# Reading a minibinder interface, one side chain at a time

A tryptophan, with its broad double ring, marks the binding site on Mll5951, a protein from Alphaproteobacteria. The site also takes in a short strand and a helix rich in acidic residues. Our starting point is an 83-residue minibinder that meets this surface mostly with its first helix.

Target sequence: MIETLESNHPSAYSLTMPFARKLILHVPVSDETLLDGFVEQCLNDGVSLVAVVGPGCARVEDIIDEIVVGDGSDETRFISTTSHPDEPFEDVLNMARAWEFERGDPVEEVRL

Starting binder sequence: MVKIKEFDPEPSKDPKERLFKYLMLKHLPYLYFLIVVLGRPEVYLESSRFEGYYNGDGIVTVYDKENDEIYIFTLEEIKELIQ

Predicted starting complex, target first:
């Protein structure tokens, strides 16, 4: 009932919520250099899908794939990505909701 | 000239081959999802590297645009590859 404490977080970034396991990334992104940090956060948070929507999404998908692969030394790095240049948003959302799981995890929208 | 090739999922130490295998193993789960989970009788799925085709006969064809090569899978083979 009464919680006297927000337990201290072990680091400053623990004040933010991790990504949901399924993301929709809107393009254009404000700055493509943000994609490095975005991908590393996705890998740390266990994101399984990034659906990229909007004009130029294929380029952003390619950049994401290159960052995930890196030099290829870590084969555990993997994120499924899709590109949707002009699909209705509801169709992308419904696809993402159905991705991989019996019960589907929530889908989170991201704008960089 | 278009060659038909068999996909080898074993890791490679050649960087080009590692990238190819990563991209294929990303492309195939999405094809499988569209065909099997969403139940689409016909699928065309394009990425910057591949074109994927399915026409309802249990056979998936993936065209590698960079090398001008074709890979042919059964749905069961894809299921085994993606676990």
């Amino acid at each position: 009932m009464i919680e006297t404490l927000e337990s201290n977080h072990p680091s400053a970034y623990s004040l933010t919520m991790p990504f949901a396991r399924k993301l929709i990334l809107h393009v254009p992104v404000s700055d493509e250099t943000l994609l490095d940090g975005f991908v590393e956060q996705c890998l740390n948070d266990g994101v399984s899908l990034v659906a990229v929507v909007g004009p130029g999404c294929a380029r952003v998908e390619d950049i994401i794939d290159e960052i995930v692969v890196g030099d290829g030394s870590d084969e555990t790095r993997f994120i499924s990505t899709t590109s949707h240049p002009d699909e209705p948003f509801e169709d992308v959302l419904n696809m993402a909701r159905a991705w991989e799981f019996e019960r589907g995890d929530p889908v989170e929208e991201v704008r960089l | 000239m278009v060659k038909i090739k068999e996909f080898d999922p074993e890791p490679s130490k050649d960087p080009k081959e590692r990238l190819f295998k990563y991209l294929m193993l990303k492309h195939l789960p999405y094809l499988y999802f569209l065909i099997v989970v969403l139940g689409r009788p016909e699928v065309y799925l394009e990425s910057s590297r591949f074109e994927g085709y399915y026409n309802g006969d249990g056979i998936v064809t993936v065209y590698d645009k960079e090398n001008d090569e074709i890979y042919i899978f059964t749905l069961e083979e894809i299921k085994e590859l993606i676990q």

Every structure here is predicted, and every verdict on binding is computed from those structures rather than measured. Each trial makes one mutation in the working design, meaning the best binder so far, and is judged against it.

## 1. Lys26 to Gln

The binder's Lys26, in the first helix, forms salt bridges with the target's Glu61 and Asp65, hydrogen bonds to Thr81 and lies against Phe78 and Ser80. The way I see it, Lys26 to Gln is a large predicted loss for binding. Glutamine still hydrogen bonds to Thr81 and reaches the target's backbone, but it is neutral, so the missing salt bridges are the likely cost.

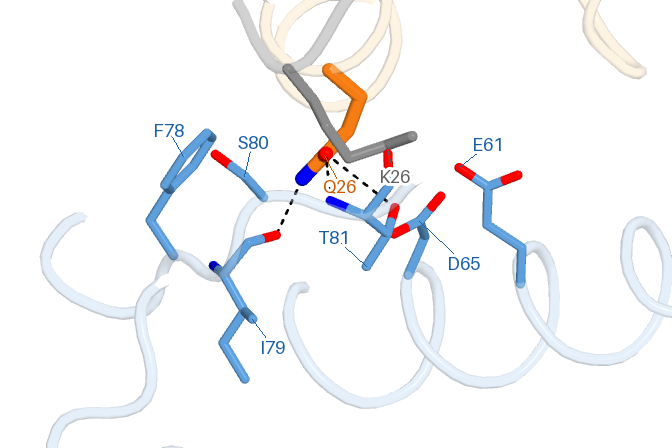
Lys26 to Gln, with the old side chain gray, the new one orange and target residues, including Glu61, Asp65 and Thr81, blue. Each close-up shows one of several predicted models, with close polar atoms joined by dashes; the text counts only contacts that most of the models share.

## 2. Lys26 to Arg

Arginine keeps the positive charge that Lys26 offers the target's Glu61 and Asp65. Should this swap be made, recognition of the target is expected to deteriorate sharply. The variant cannot be placed reliably on the target. Charge alone seems insufficient, perhaps because arginine's wide, flat tip fits poorly where lysine's compact one sits.

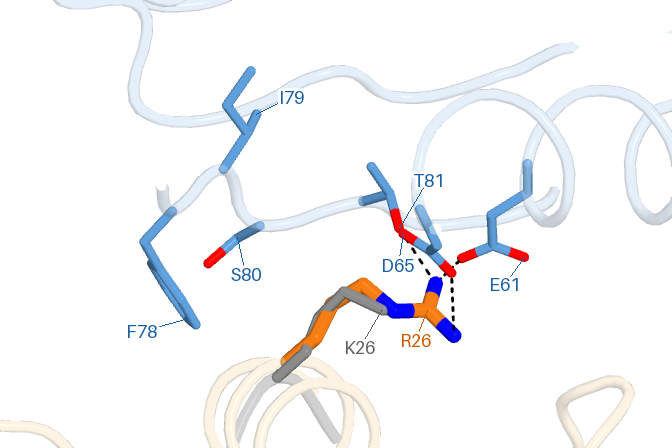
Lys26 to Arg, with target Glu61, Asp65 and Thr81.

## 3. Lys26 to Trp

Lys26 also touches the target's aromatic Phe78, and here it becomes aromatic itself. What Lys26 to Trp produces is much weaker predicted binding. No trustworthy bound arrangement emerges, and a bulky, uncharged ring is probably a poor partner for the acids nearby.

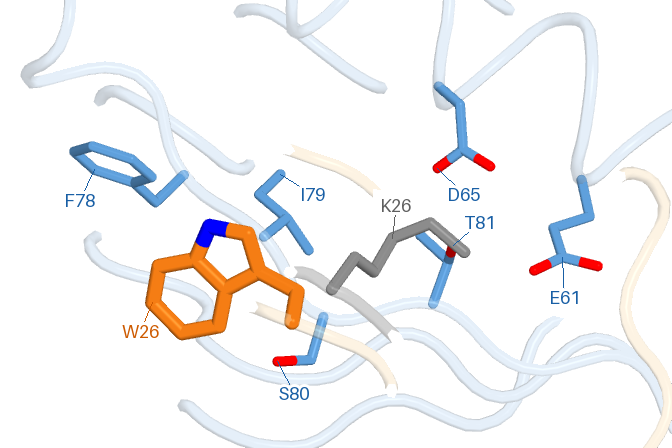
Lys26 to Trp, with target Glu61, Asp65 and Phe78.

## 4. Phe33 to Arg

Further along the binder's helix, Phe33 rests against the target's Met95, Ala98 and Trp99. My guess from the modelling is that Phe33 to Arg greatly weakens binding. The new contacts are uncertain, but pressing a charge into this greasy patch would mean shedding water with little in return.

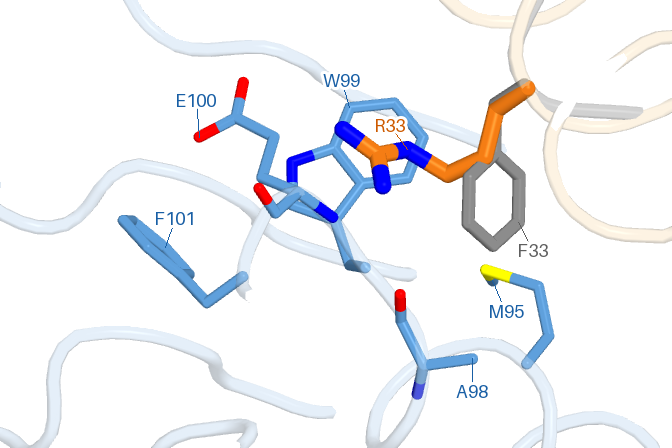
Phe33 to Arg, overlaid on the earlier design's pose, with target Met95, Ala98 and Trp99.

## 5. Ser48 to Tyr

From a binder loop, Ser48 hydrogen bonds to the target's Asp62. As I read the prediction, Ser48 to Tyr is a heavy loss for binding. Tyrosine leans on Asp62 without making that bond, which suggests that its hydroxyl sits too far from the backbone to do serine's job.

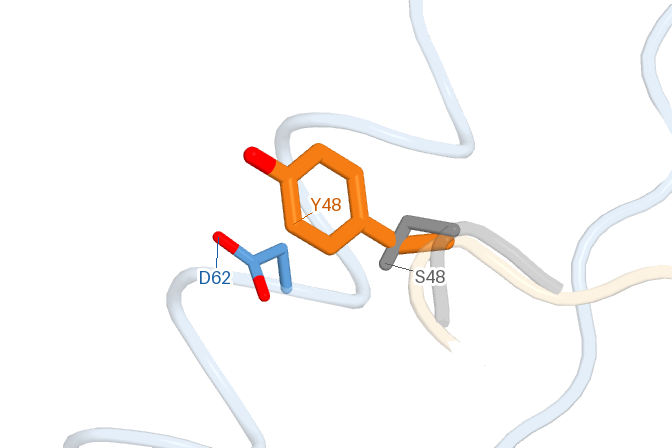
Ser48 to Tyr, with target Asp62.

## 6. Tyr30 to Lys

Tyr30, on the binder's first helix, lies against the target's Thr82 and Trp99. Should it become lysine, modelled recognition will fall off steeply. The complex is too uncertain to read contacts from, though a flexible, charged chain plausibly cannot replace a flat ring beside tryptophan.

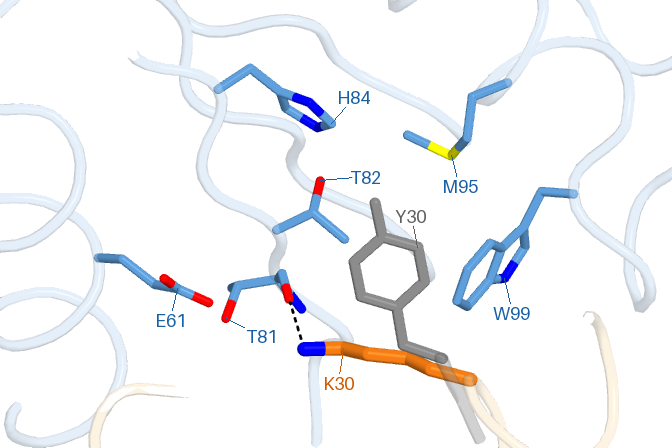
Tyr30 to Lys, with target Thr82, His84 and Trp99.

## 7. Tyr22 to Arg

On the same helix, Tyr22 nestles among the target's Asp65, Val68, Val69 and Phe78 and hydrogen bonds to the backbone of Ile79. What Tyr22 to Arg yields is far weaker computed binding. Of those partners, arginine keeps only Val69, bonding instead to the target backbone at Asp74 and Arg77. The binder's Lys26 also loses its salt bridge to Glu61, so the damage appears to spread.

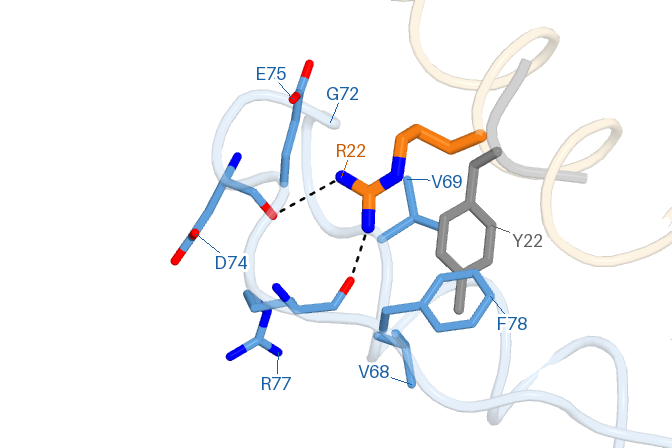
Tyr22 to Arg, with target Val69, Asp74, Arg77 and Phe78.

## 8. Arg18 to Lys

Early in the helix, the binder's Arg18 meets a target loop, touching Gly72 and hydrogen bonding to the backbone of Asp71. My guess, going by the prediction, is that Arg18 to Lys strengthens binding. The hydrogen bond moves to the backbone of Gly72, which the shorter side chain may reach more comfortably. Lys18 joins the working design.

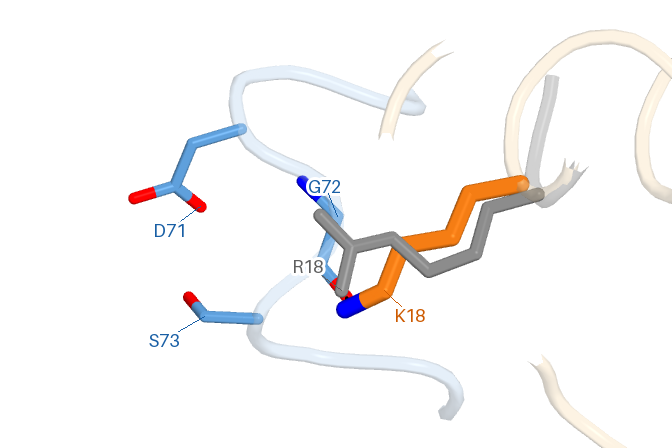
Arg18 to Lys, with target Asp71, Gly72 and Ser73.

## 9. Leu19 to Arg

Next door, the binder's Leu19 only grazes the target's Val69. To my eye, Leu19 to Arg is a major loss for predicted binding. Arginine gains a salt bridge to the target's Glu66, and the binder's Tyr30 picks up target Met95, so the contacts do not explain the drop.

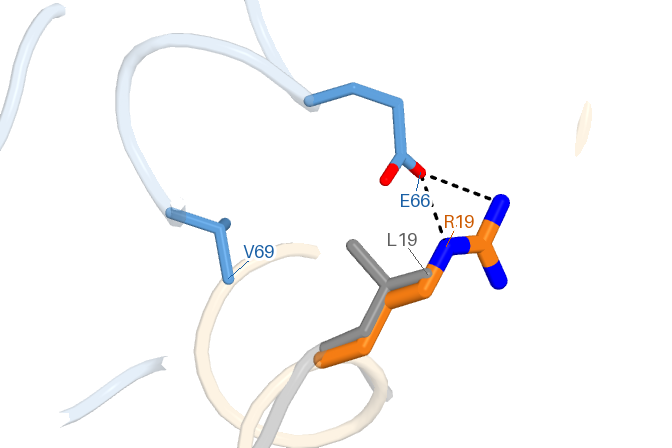
Leu19 to Arg, with target Glu66 and Val69.

## 10. Leu19 to Met

The same leucine, with its faint touch on the target's Val69, now becomes methionine. Should this change be made, recognition is predicted to improve. Met19 settles against both Glu66 and Val69, probably because its unbranched chain reaches further. The working design takes on Met19.

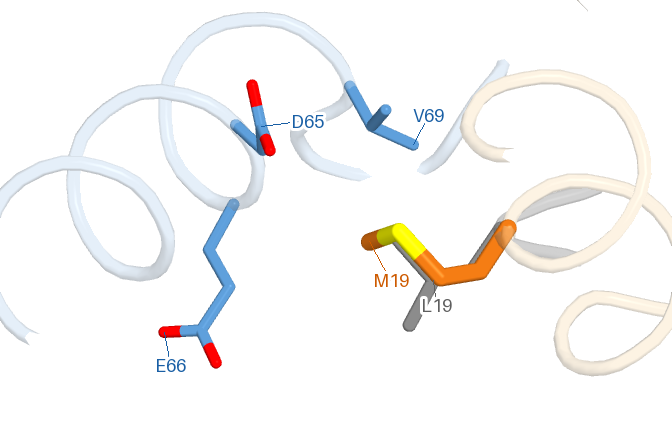
Leu19 to Met, with target Asp65, Glu66 and Val69.

## 11. Tyr22 to Phe

This mutation removes only the hydroxyl of the binder's Tyr22, its link to the target backbone at Ile79. What it produces in the model is much weaker binding. The ring keeps its neighbors, Asp65, Val68, Val69 and Phe78, which points to the lost hydrogen bond as the cause.

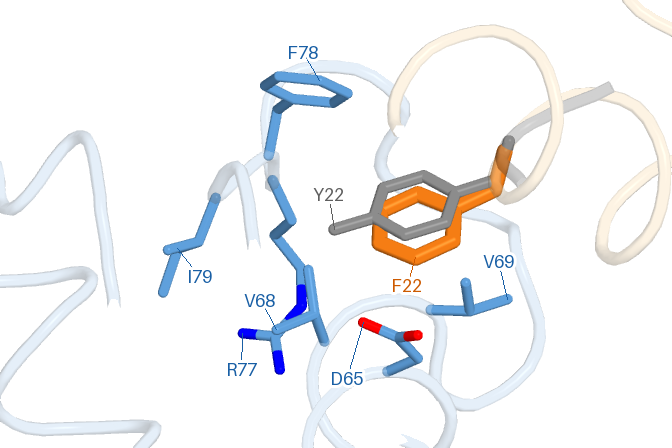
Tyr22 to Phe, with target Val68, Val69, Phe78 and Ile79.

## 12. Pro29 to Lys

Pro29 sits within the binder's first helix and makes no consistent contact with the target. My expectation is that Pro29 to Lys strengthens modelled binding. Lysine lies against the target's Phe78 and Trp99, and aromatic rings suit both its hydrocarbon stem and its charged tip. Removing proline may also steady the helix, an effect this trial cannot separate out. Lys29 is carried forward.

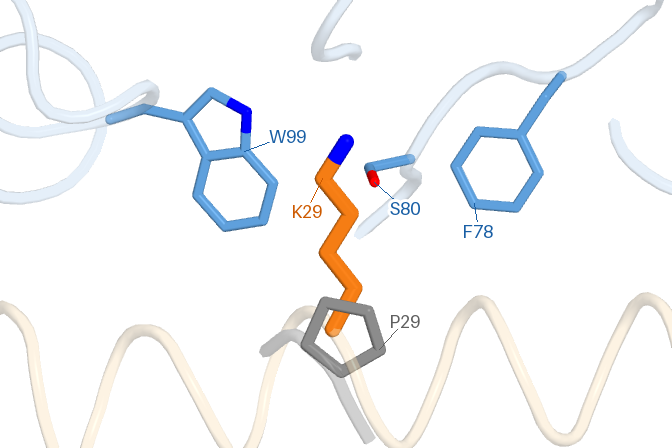
Pro29 to Lys, with target Phe78, Ser80 and Trp99.

## 13. Pro11 to His

Pro11, in a binder loop, touches the target's Glu75. The way I see it, Pro11 to His is a non-event for predicted binding. Histidine keeps the contact and adds a hydrogen bond to Glu75, which may merely replace one with water. The working design keeps proline.

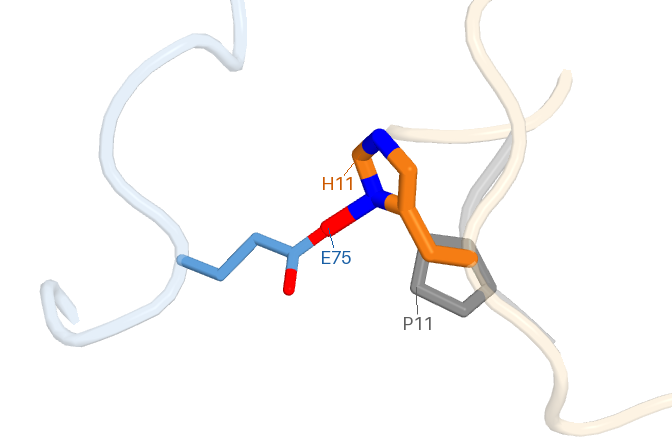
Pro11 to His, with target Glu75.

## 14. Met19 to Arg

The binder's Met19 rests on the target's Glu66 and Val69. Should it become arginine, recognition is expected to continue about as before. Arginine forms a salt bridge with Glu66 but lets go of Val69, while the binder's Tyr22 and Lys26 lose some packing, so the changes may cancel. Arginine fares much worse in trial 9, without Lys29, which suggests that its effect depends on the rest of the binder. Met19 stays.

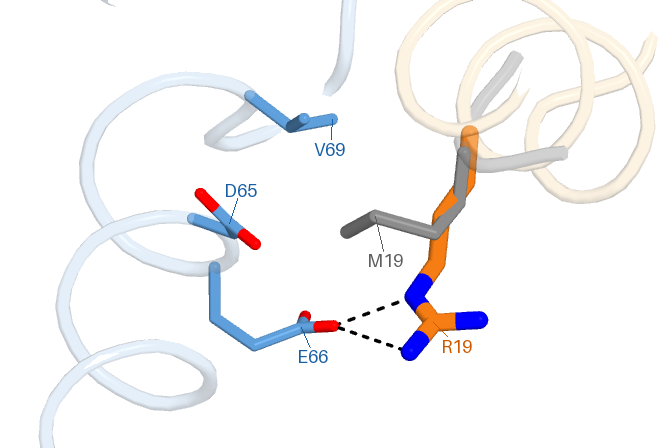
Met19 to Arg, with target Asp65, Glu66 and Val69.

## 15. Lys16 to Glu

Lys16, in the binder's first helix, has no lasting contact with the target. What Lys16 to Glu produces is essentially unaltered computed binding. Glutamate finds no partner either, so the reversed charge is probably too distant to matter. It is not kept.

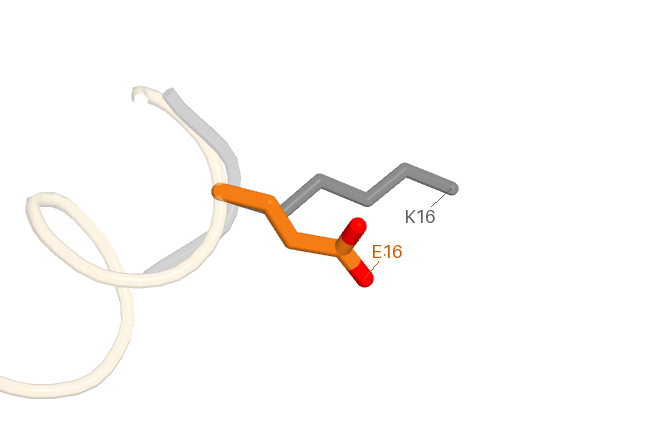
Lys16 to Glu, with no target residue near enough to draw.

## 16. Tyr22 to Leu

Leucine replaces the binder ring that sits among the target's valines and Phe78 and bonds to Ile79. My guess is that Tyr22 to Leu weakens predicted binding. Leucine still touches Val68, Val69 and Phe78, but loses Asp65 and the Ile79 hydrogen bond, again the likely cost. The contacts leave unclear why it suffers less than phenylalanine. Tyr22 remains.

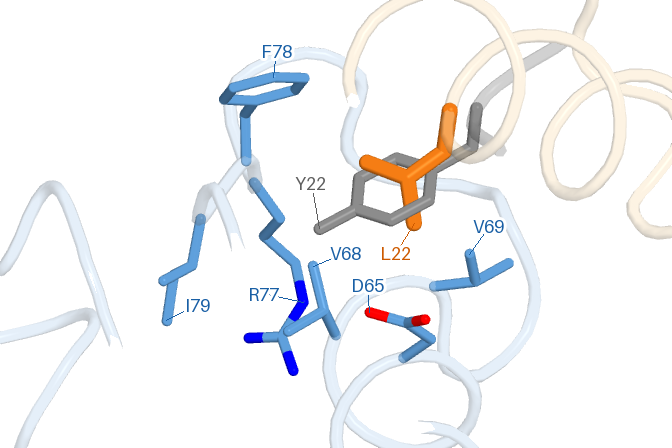
Tyr22 to Leu, with target Asp65, Val68, Phe78 and Ile79.

## 17. Leu25 to Phe

Leu25, on the binder's first helix, just brushes the target's Phe78. As I see it, Leu25 to Phe makes little difference to modelled binding. The ring's contact is just as faint, suggesting that extra bulk here is not aimed at the target. Leucine is retained.

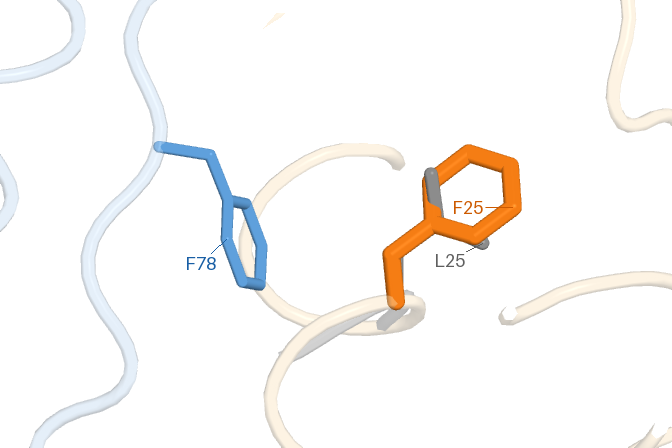
Leu25 to Phe, with target Phe78.

## What this target wants

The best design carries Arg18 to Lys, Leu19 to Met and Pro29 to Lys. It is predicted to bind far better than the start, and its interface is modelled with confidence.

Final binder sequence: MVKIKEFDPEPSKDPKEKMFKYLMLKHLKYLYFLIVVLGRPEVYLESSRFEGYYNGDGIVTVYDKENDEIYIFTLEEIKELIQ

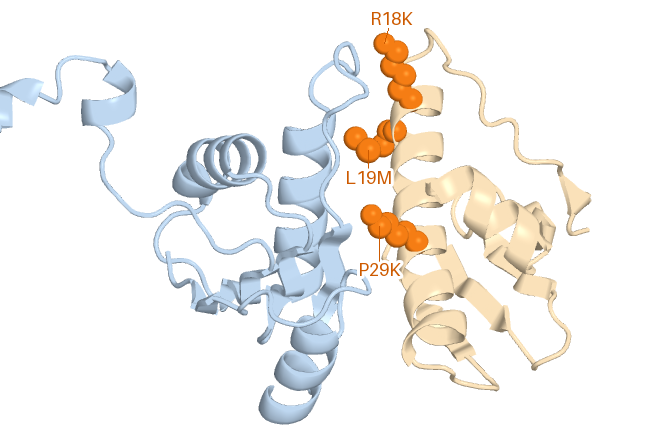
The final complex, with the target pale blue, the binder pale orange and the side chains that differ from the start as orange spheres.

The predictions favor a binder helix anchored by Tyr22 and Lys26. Position 22 calls for a ring against the target's valines and Phe78, plus a hydroxyl for the Ile79 backbone. Position 26 calls for lysine paired with the target's Glu61 and Asp65, where even arginine is a poor substitute.

Around the target's Trp99, the models favor rings at binder positions 30 and 33 and lysine over proline at 29. Earlier in the helix, they prefer lysine at 18 beside the target's Gly72, and methionine at 19 against Glu66 and Val69. Off the helix, a small serine at 48 suits the target's Asp62.

The changes to avoid, by these predictions, are trading the binder's rings at 22, 30 or 33 for positive charges, replacing Lys26 and putting a bulky ring at 48. The swaps tried at 11, 16 and 25 matter little. Acidic as this site is, an added salt bridge or hydrogen bond does not by itself improve predicted binding.